# Fitting a minibinder to the strands of a leucine-rich repeat protein

A row of β-strands offers a binder a broad surface with mixed chemistry. On this target, a leucine-rich repeat domain-containing protein from Teredinibacter, leucines and isoleucines were interspersed with glutamines, aromatic rings and charged side chains. The problem was to bury some of that surface without leaving its polar groups short of partners.

Target sequence: MTIKSFYLRRLSPIFLIGYLSSCSQYEFSINERTLYDPLEFQRSVQFADTALQSCVKTNLAEKNITSADQLKRLQCGPGKISSLAGLEIFDQLQQLGLSDNAISNIETLSLLPRLTHINLANNHIIDTQPLSKLNKLQYLNLKGNVALKCASISHQTPKNDLEVIPPNHCLQASH

Starting 67-residue minibinder: QKKLTKSEREELLEKYKQKAKEADKKTGKKDYLQRYQRMPKAVNKTDDLDEDDIAFYFNFFMGNDAQ

Computed backbone of the complex, before any changes:
């Protein structure tokens, strides 16, 4: 424990001050002019489900999406998604592919009024009631949701030309 | 991304139709060509398409269903 080793490490404040001062100084000293970073939106998108986050951020980067209203189509399957929480910020979504995940709770989809096509094949969906508010829905794939309550499908309103692909156990009308 | 003309859309749809036929031959199922039938309808209802949009519809209808 000698002052010599502390001198070498304490003289490193120049490096720390240089880095911090440089970043802080540029950010604060340019206050009269806002710097727009087109990637700021993409970095700000956070999801509790890391599989959902990875898929969404990849789609945002590939399509150069700089605001939530620009995302109209999203393909996030196959994967390990179990929660859709946070997806509601993309309220312009029209086509949503979520096949081959681990989704059971789809309440978030009730907040996406522009959805026309949903693929939820091979998930753990039990109840499709959250989808009953989606008046623009034209295509719904529910195949492979082996625990789905078949009665929840029949509560989907026929207000449009909706094609529903049910799981196999819901095709058993007395046959 | 470049918007497709009507002729370019039809050419891509025919390409994907052939892919669906080949998938049925490889798997021994009569399944992918039936799924393909949804693509022309979805494409025809969508304005301002590029090539990536048609690829999205193919993956959406063909790659997402379990048997």
């Amino acid at each position: 424990m000698t002052i010599k080793s502390f001198y070498l490490r304490r003289l490193s404040p120049i490096f720390l001050i240089g880095y911090l001062s440089s970043c802080s100084q540029y950010e604060f000293s340019i206050n009269e002019r806002t710097l727009y970073d087109p990637l700021e939106f993409q970095r700000s998108v956070q999801f509790a489900d890391t599989a959902l986050q990875s898929c969404v951020k990849t789609n945002l980067a590939e399509k150069n999406i700089t605001s939530a209203d620009q995302l109209k189509r999203l393909q996030c399957g196959p994967g390990k998604i179990s929660s859709l929480a946070g997806l509601e910020i993309f309220d312009q979504l029209q086509q949503l592919g979520l096949s081959d995940n681990a989704i059971s709770n789809i309440e978030t989809l009730s907040l996406l009024p522009r959805l026309t096509h949903i693929n939820l094949a091979n998930n753990h969906i039990i109840d499709t009631q959250p989808l009953s508010k989606l008046n623009k829905l034209q295509y719904l794939n529910l195949k492979g949701n082996v625990a789905l309550k078949c009665a929840s499908i029949s509560h989907q309103t026929p207000k449009n030309d909706l094609e529903v692909i049910p799981p196999n156990h819901c095709l058993q009308a007395s046959h | 991304q470049k918007k497709l003309t009507k002729s370019e859309r039809e050419e891509l749809l025919e390409k994907y139709k052939q892919k669906a036929k080949e998938a049925d031959k490889k798997t021994g199922k009569k399944d992918y060509l039936q799924r393909y039938q949804r693509m022309p309808k979805a494409v025809n209802k969508t304005d301002d398409l590029d090539e990536d949009d048609i690829a999205f519809y193919f993956n959406f209808f063909m790659g997402n269903d379990a048997q």

All structures and outcomes here were computed, and none was measured at the bench.

The binder's third helix lay across the strands, with F56, Y57, F60 and F61 against the target. Binder D53 and R38 formed salt bridges with target R73 and E163, respectively. Each step mutated the best design so far, called the parent.

## Step 1: K to E at position 45, F to L at position 56

These mutations rendered the binder less potent in the prediction, with no reliable bound arrangement. In the parent, K45 had grazed target Q138, while F56 rested on target R73, L74, Q75 and Q95. Leucine may have covered that patch poorly, but the charge reversal could also have contributed. The parent stayed.

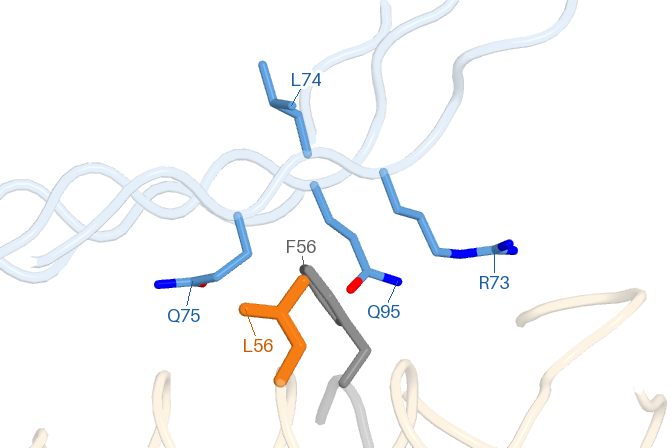
Binder F56L beside target R73, L74, Q75 and Q95, with the old side chain gray, the new one orange and target residues blue. These views use one predicted model apiece and draw its polar contacts as dashes; the text counts only contacts that most of the models share.

## Step 2: F to W at position 61

The model suggested that tryptophan left affinity lower than before, and it could not place the variant confidently. F61, on the third helix, had packed against target H117 and Y139. The larger indole may not have fitted between those rings, and phenylalanine was retained.

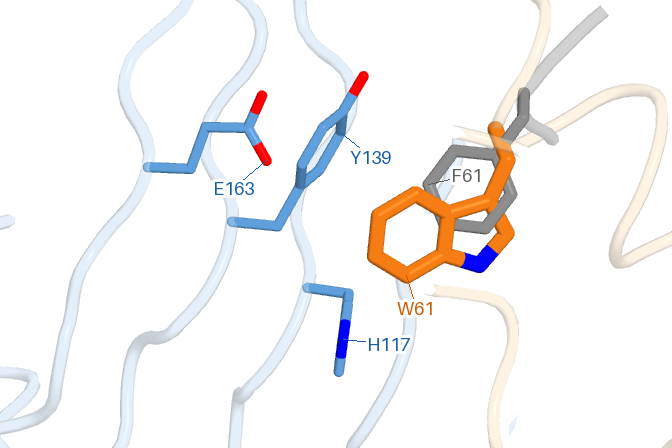
Binder F61W with target H117, Y139 and E163.

## Step 3: D to Y at position 65

This variant roughly matched the parent in predicted binding. Neither side chain made lasting target contact from this loop near the C-terminus. Binder D53 lost its packing against target R73 at no evident cost, and the parent stayed.

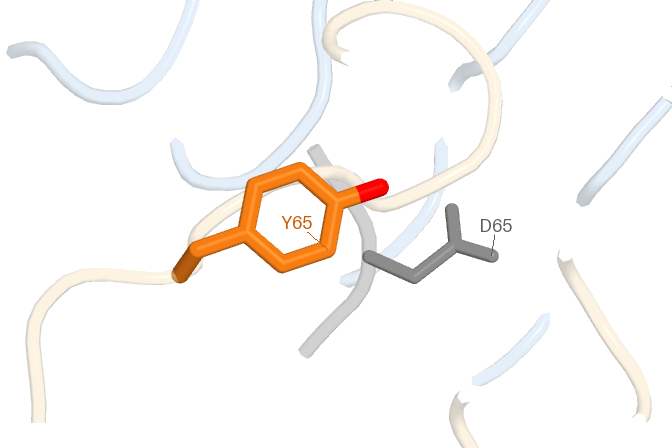
Binder D65Y, with the old binder laid onto the new pose and no target residue close enough to draw.

## Step 4: A to K at position 66

Following this mutation, the binder was expected to hold the target about as tightly as the parent did. Alanine had made no steady contact from the tail, and the longer lysine only brushed target N122. It was not kept.

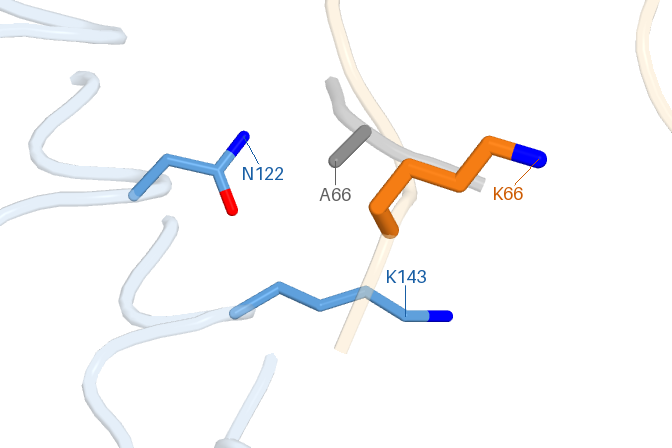
Binder A66K with target N122 and K143.

## Step 5: Y to F at position 57

For the phenylalanine variant, predicted binding strength grew greatly. Y57, on the third helix, had packed against target Q95, whereas F57 lay against both Q95 and R73. Removing the hydroxyl plausibly spared a polar group the cost of burial and let the ring settle against the arginine. This became the parent.

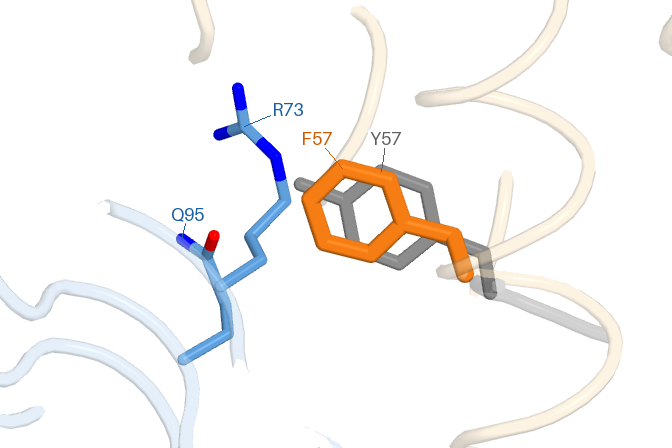
Binder Y57F with target R73 and Q95.

## Step 6: F to L at position 57, A to L at position 66

The two leucines made the binder far less potent in the model and were discarded. L57 kept target Q95 but lost R73, while position 66 still had no steady partner. Binder F60 also lost target L96, although F61 gained packing on target H117. Losing the ring at 57 was the likelier cause, though it was not tested alone.

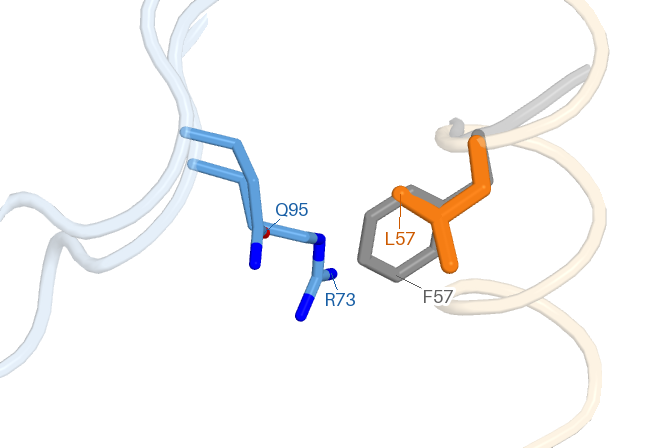
Binder F57L with target R73 and Q95.

## Step 7: D to E at position 31, T to Y at position 46

The model put affinity higher than before with this pair of loop mutations. T46 had only skimmed target R73, but Y46 hydrogen-bonded to target Q94 and Q95, and neighboring binder K45 gained a hydrogen bond to target Q138. Position 31 had no steady contact before or after. Tyrosine's reach and hydroxyl offered a plausible explanation, but the mutations were not separated. Both were carried forward.

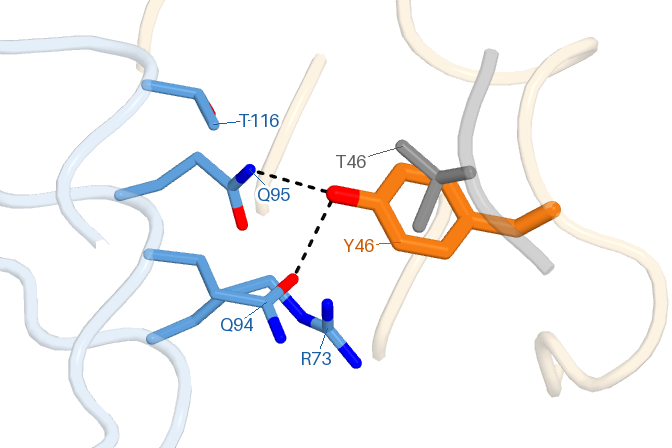
Binder T46Y with target R73, Q94, Q95 and T116.

## Step 8: R to Q at position 35, R to F at 38, P to K at 40, D to S at 52

This set outperformed the parent in predicted binding. On the second helix, Q35 hydrogen-bonded to target Y139, where R35 had lacked a steady partner. F38 gave up the arginine's salt bridge to target E163, but kept its packing on Y139 and E163 and extended it to I165. Binder A42 also came to rest on target H117.

Positions 40 and 52 made no lasting contact in either form. Nonpolar coverage may have repaid the lost ion pair, though no single mutation could be credited. All four entered the parent.

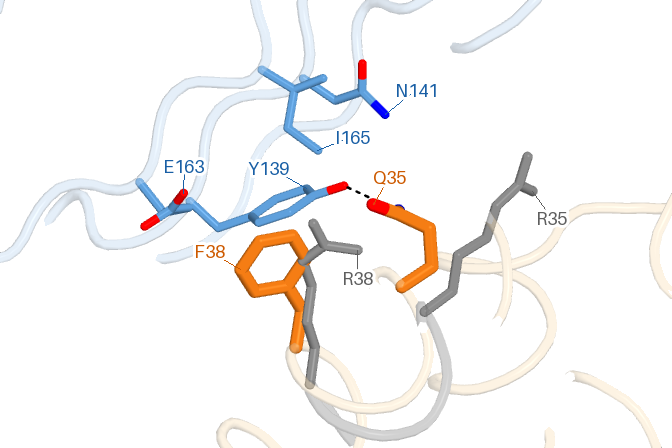
Binder R38F and R35Q with target Y139, N141, E163 and I165.

## Step 9: F to Y at position 60, N to W at position 64

With these mutations, the binder was predicted to bind far less tightly, and no convincing complex emerged. F60 had nestled against target L96, G97, H117, I118, N119 and Y139, with a backbone hydrogen bond to N119. Binder N64, in the tail, had just grazed target P78. A hydroxyl may have been unwelcome in so enclosed a spot, or tryptophan too bulky at the edge. The parent stayed.

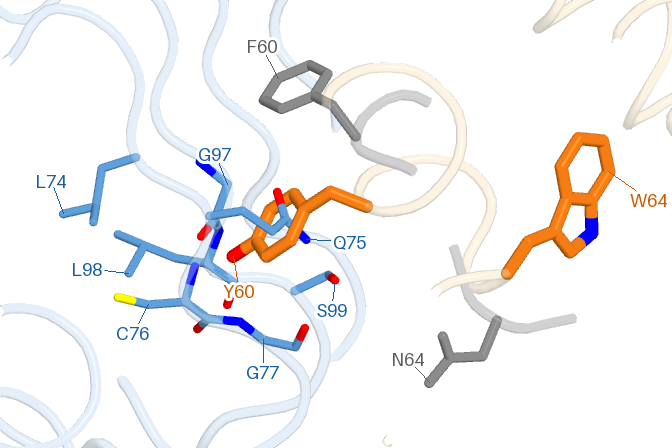
Binder F60Y and N64W laid onto the earlier design's pose, with target L74, Q75, C76, G77, G97, L98 and S99.

## Step 10: Q to K at position 34

For the lysine variant, computed binding strength stayed about level. Q34, on the second helix, had no steady partner, and K34 made only glancing contact with target E163. The opposite charges formed no salt bridge, and the mutation was dropped.

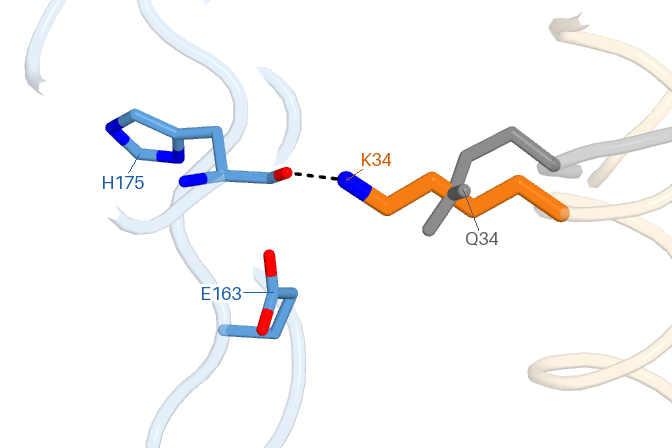
Binder Q34K with target E163 and H175.

## Step 11: A to I at position 42, F to V at 57, F to Y at 60, F to W at 61

Together these rendered the binder far less potent in the prediction, and its placement became uncertain. In the parent, A42 and F61 had both met target H117, F57 had covered target R73 and Q95, and F60 had sat centrally on the strands. Shrinking one side chain while enlarging three probably disrupted that fit. Tryptophan at 61 had already been unfavorable alone, but the other contributions were unresolved. None was kept.

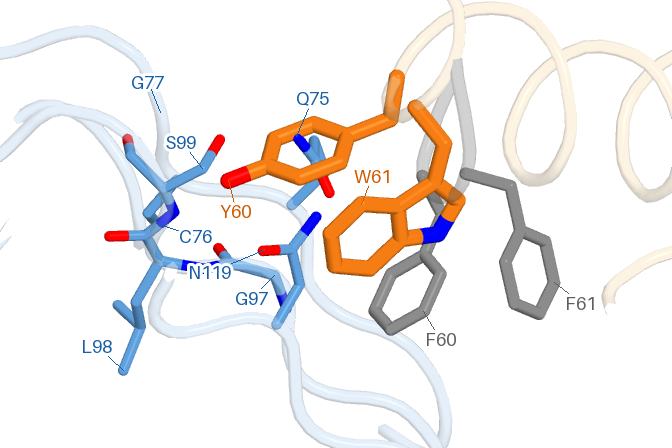
Binder F60Y and F61W laid onto the earlier design's pose, with target Q75, C76, G77, G97, L98, S99 and N119.

## Step 12: S to E at position 7

The model left affinity about where it was. Neither serine nor glutamate engaged the target from this spot on the first helix, so the parent stayed.

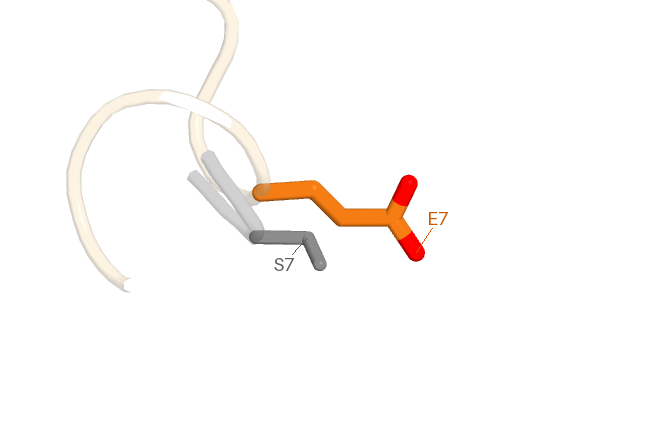
Binder S7E, with no target residue close enough to draw.

## Step 13: K to Q at position 45

The glutamine variant surpassed the parent in predicted binding and replaced it. Both side chains hydrogen-bonded from the second helix to target Q138, so the contacts did not explain the gain. A neutral amide might be cheaper to bury than either charge, although glutamate here had been tried only alongside another mutation.

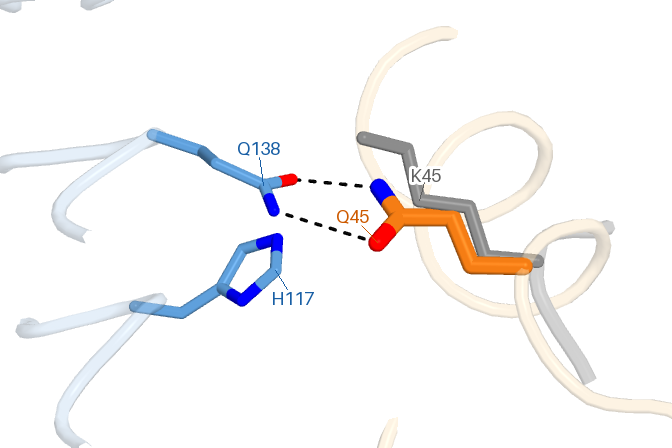
Binder K45Q with target H117 and Q138.

## Step 14: K to I at position 19, N to R at position 59

After these mutations, the binder was expected to bind about as tightly as before. Position 19, on the first helix, remained without a steady contact. On the third helix, R59 merely brushed target Q75, as the asparagine had. Neither was kept.

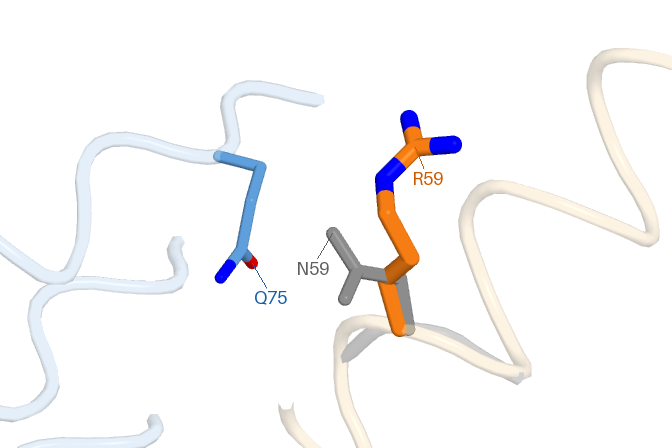
Binder N59R with target Q75.

## Step 15: K to R at position 2, N to R at position 59

For this variant, modelled binding strength was essentially unchanged. Position 2, at the N-terminus, engaged nothing in either form. This time R59 packed against target Q75 and hydrogen-bonded to the backbone of target G77. Those contacts had been absent in step 14, suggesting a mobile side chain with little to contribute. The parent stayed.

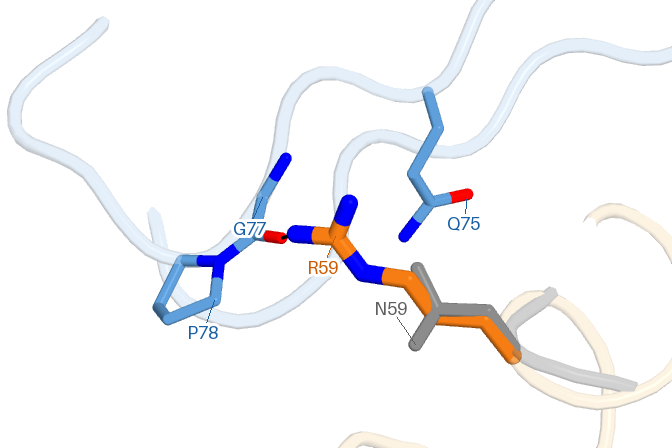
Binder N59R with target Q75, G77 and P78.

## Step 16: S to E at position 7

Tried on the current parent, this mutation again made the binder neither more nor less potent in the model. Position 7 still had no lasting target contact, and serine remained.

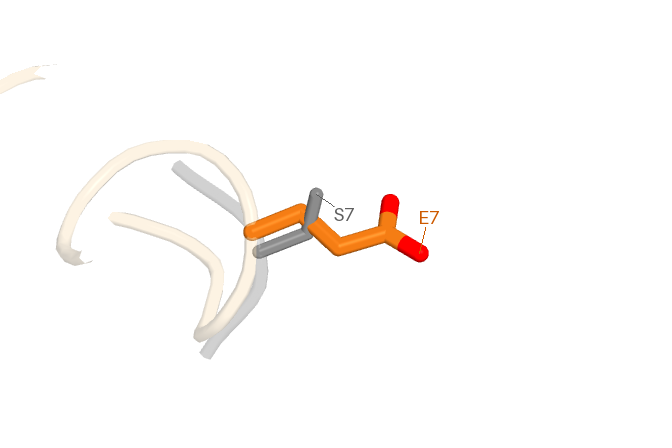
Binder S7E, with no target residue near enough to show.

## The resulting design

The best design came from step 13 and combined the mutations of steps 5, 7, 8 and 13. It was predicted to bind far better than the starting binder, with a confidently modelled interface. That model also showed a salt bridge from binder E31 to target K143, unseen when the glutamate was introduced.

Final sequence: QKKLTKSEREELLEKYKQKAKEADKKTGKKEYLQQYQFMKKAVNQYDDLDESDIAFFFNFFMGNDAQ

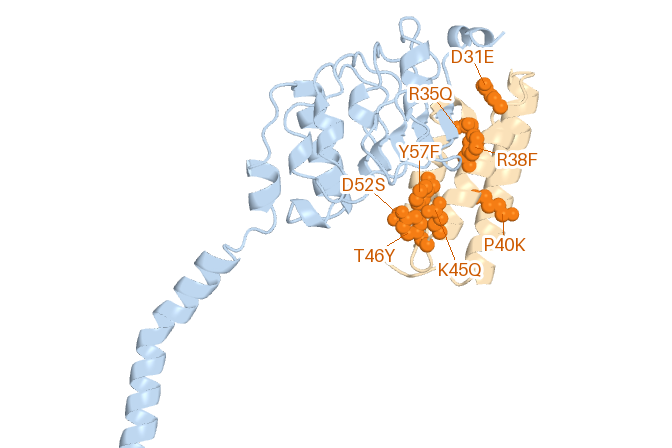
The whole final complex, with the target pale blue, the binder pale orange and side chains that differ from the start as orange spheres.

## What this target wants

The predictions favored a core of phenylalanines on the binder's third helix: F56 and F57 over target R73 and Q95, F60 over the strands around G97 and N119, and F61 against H117 and Y139. On the second helix, the favored design had a ring at 38 reaching target I165 and a small alanine at 42 against H117.

Around that core, it paired neutral polar side chains with the target's own: binder Q35 with Y139, Q45 with Q138, and Y46 with Q94 and Q95. Acidic binder residues at 31 and 53 met target K143 and R73.

The predictions argued against tyrosine at 57 and tryptophan at 61. Aliphatic replacements at 56 or 57 and tyrosine at 60 also looked worth avoiding, though they were tried only in combinations. Mutations on the first helix, at 34 or 59, or at 65 and 66 offered no predicted gain.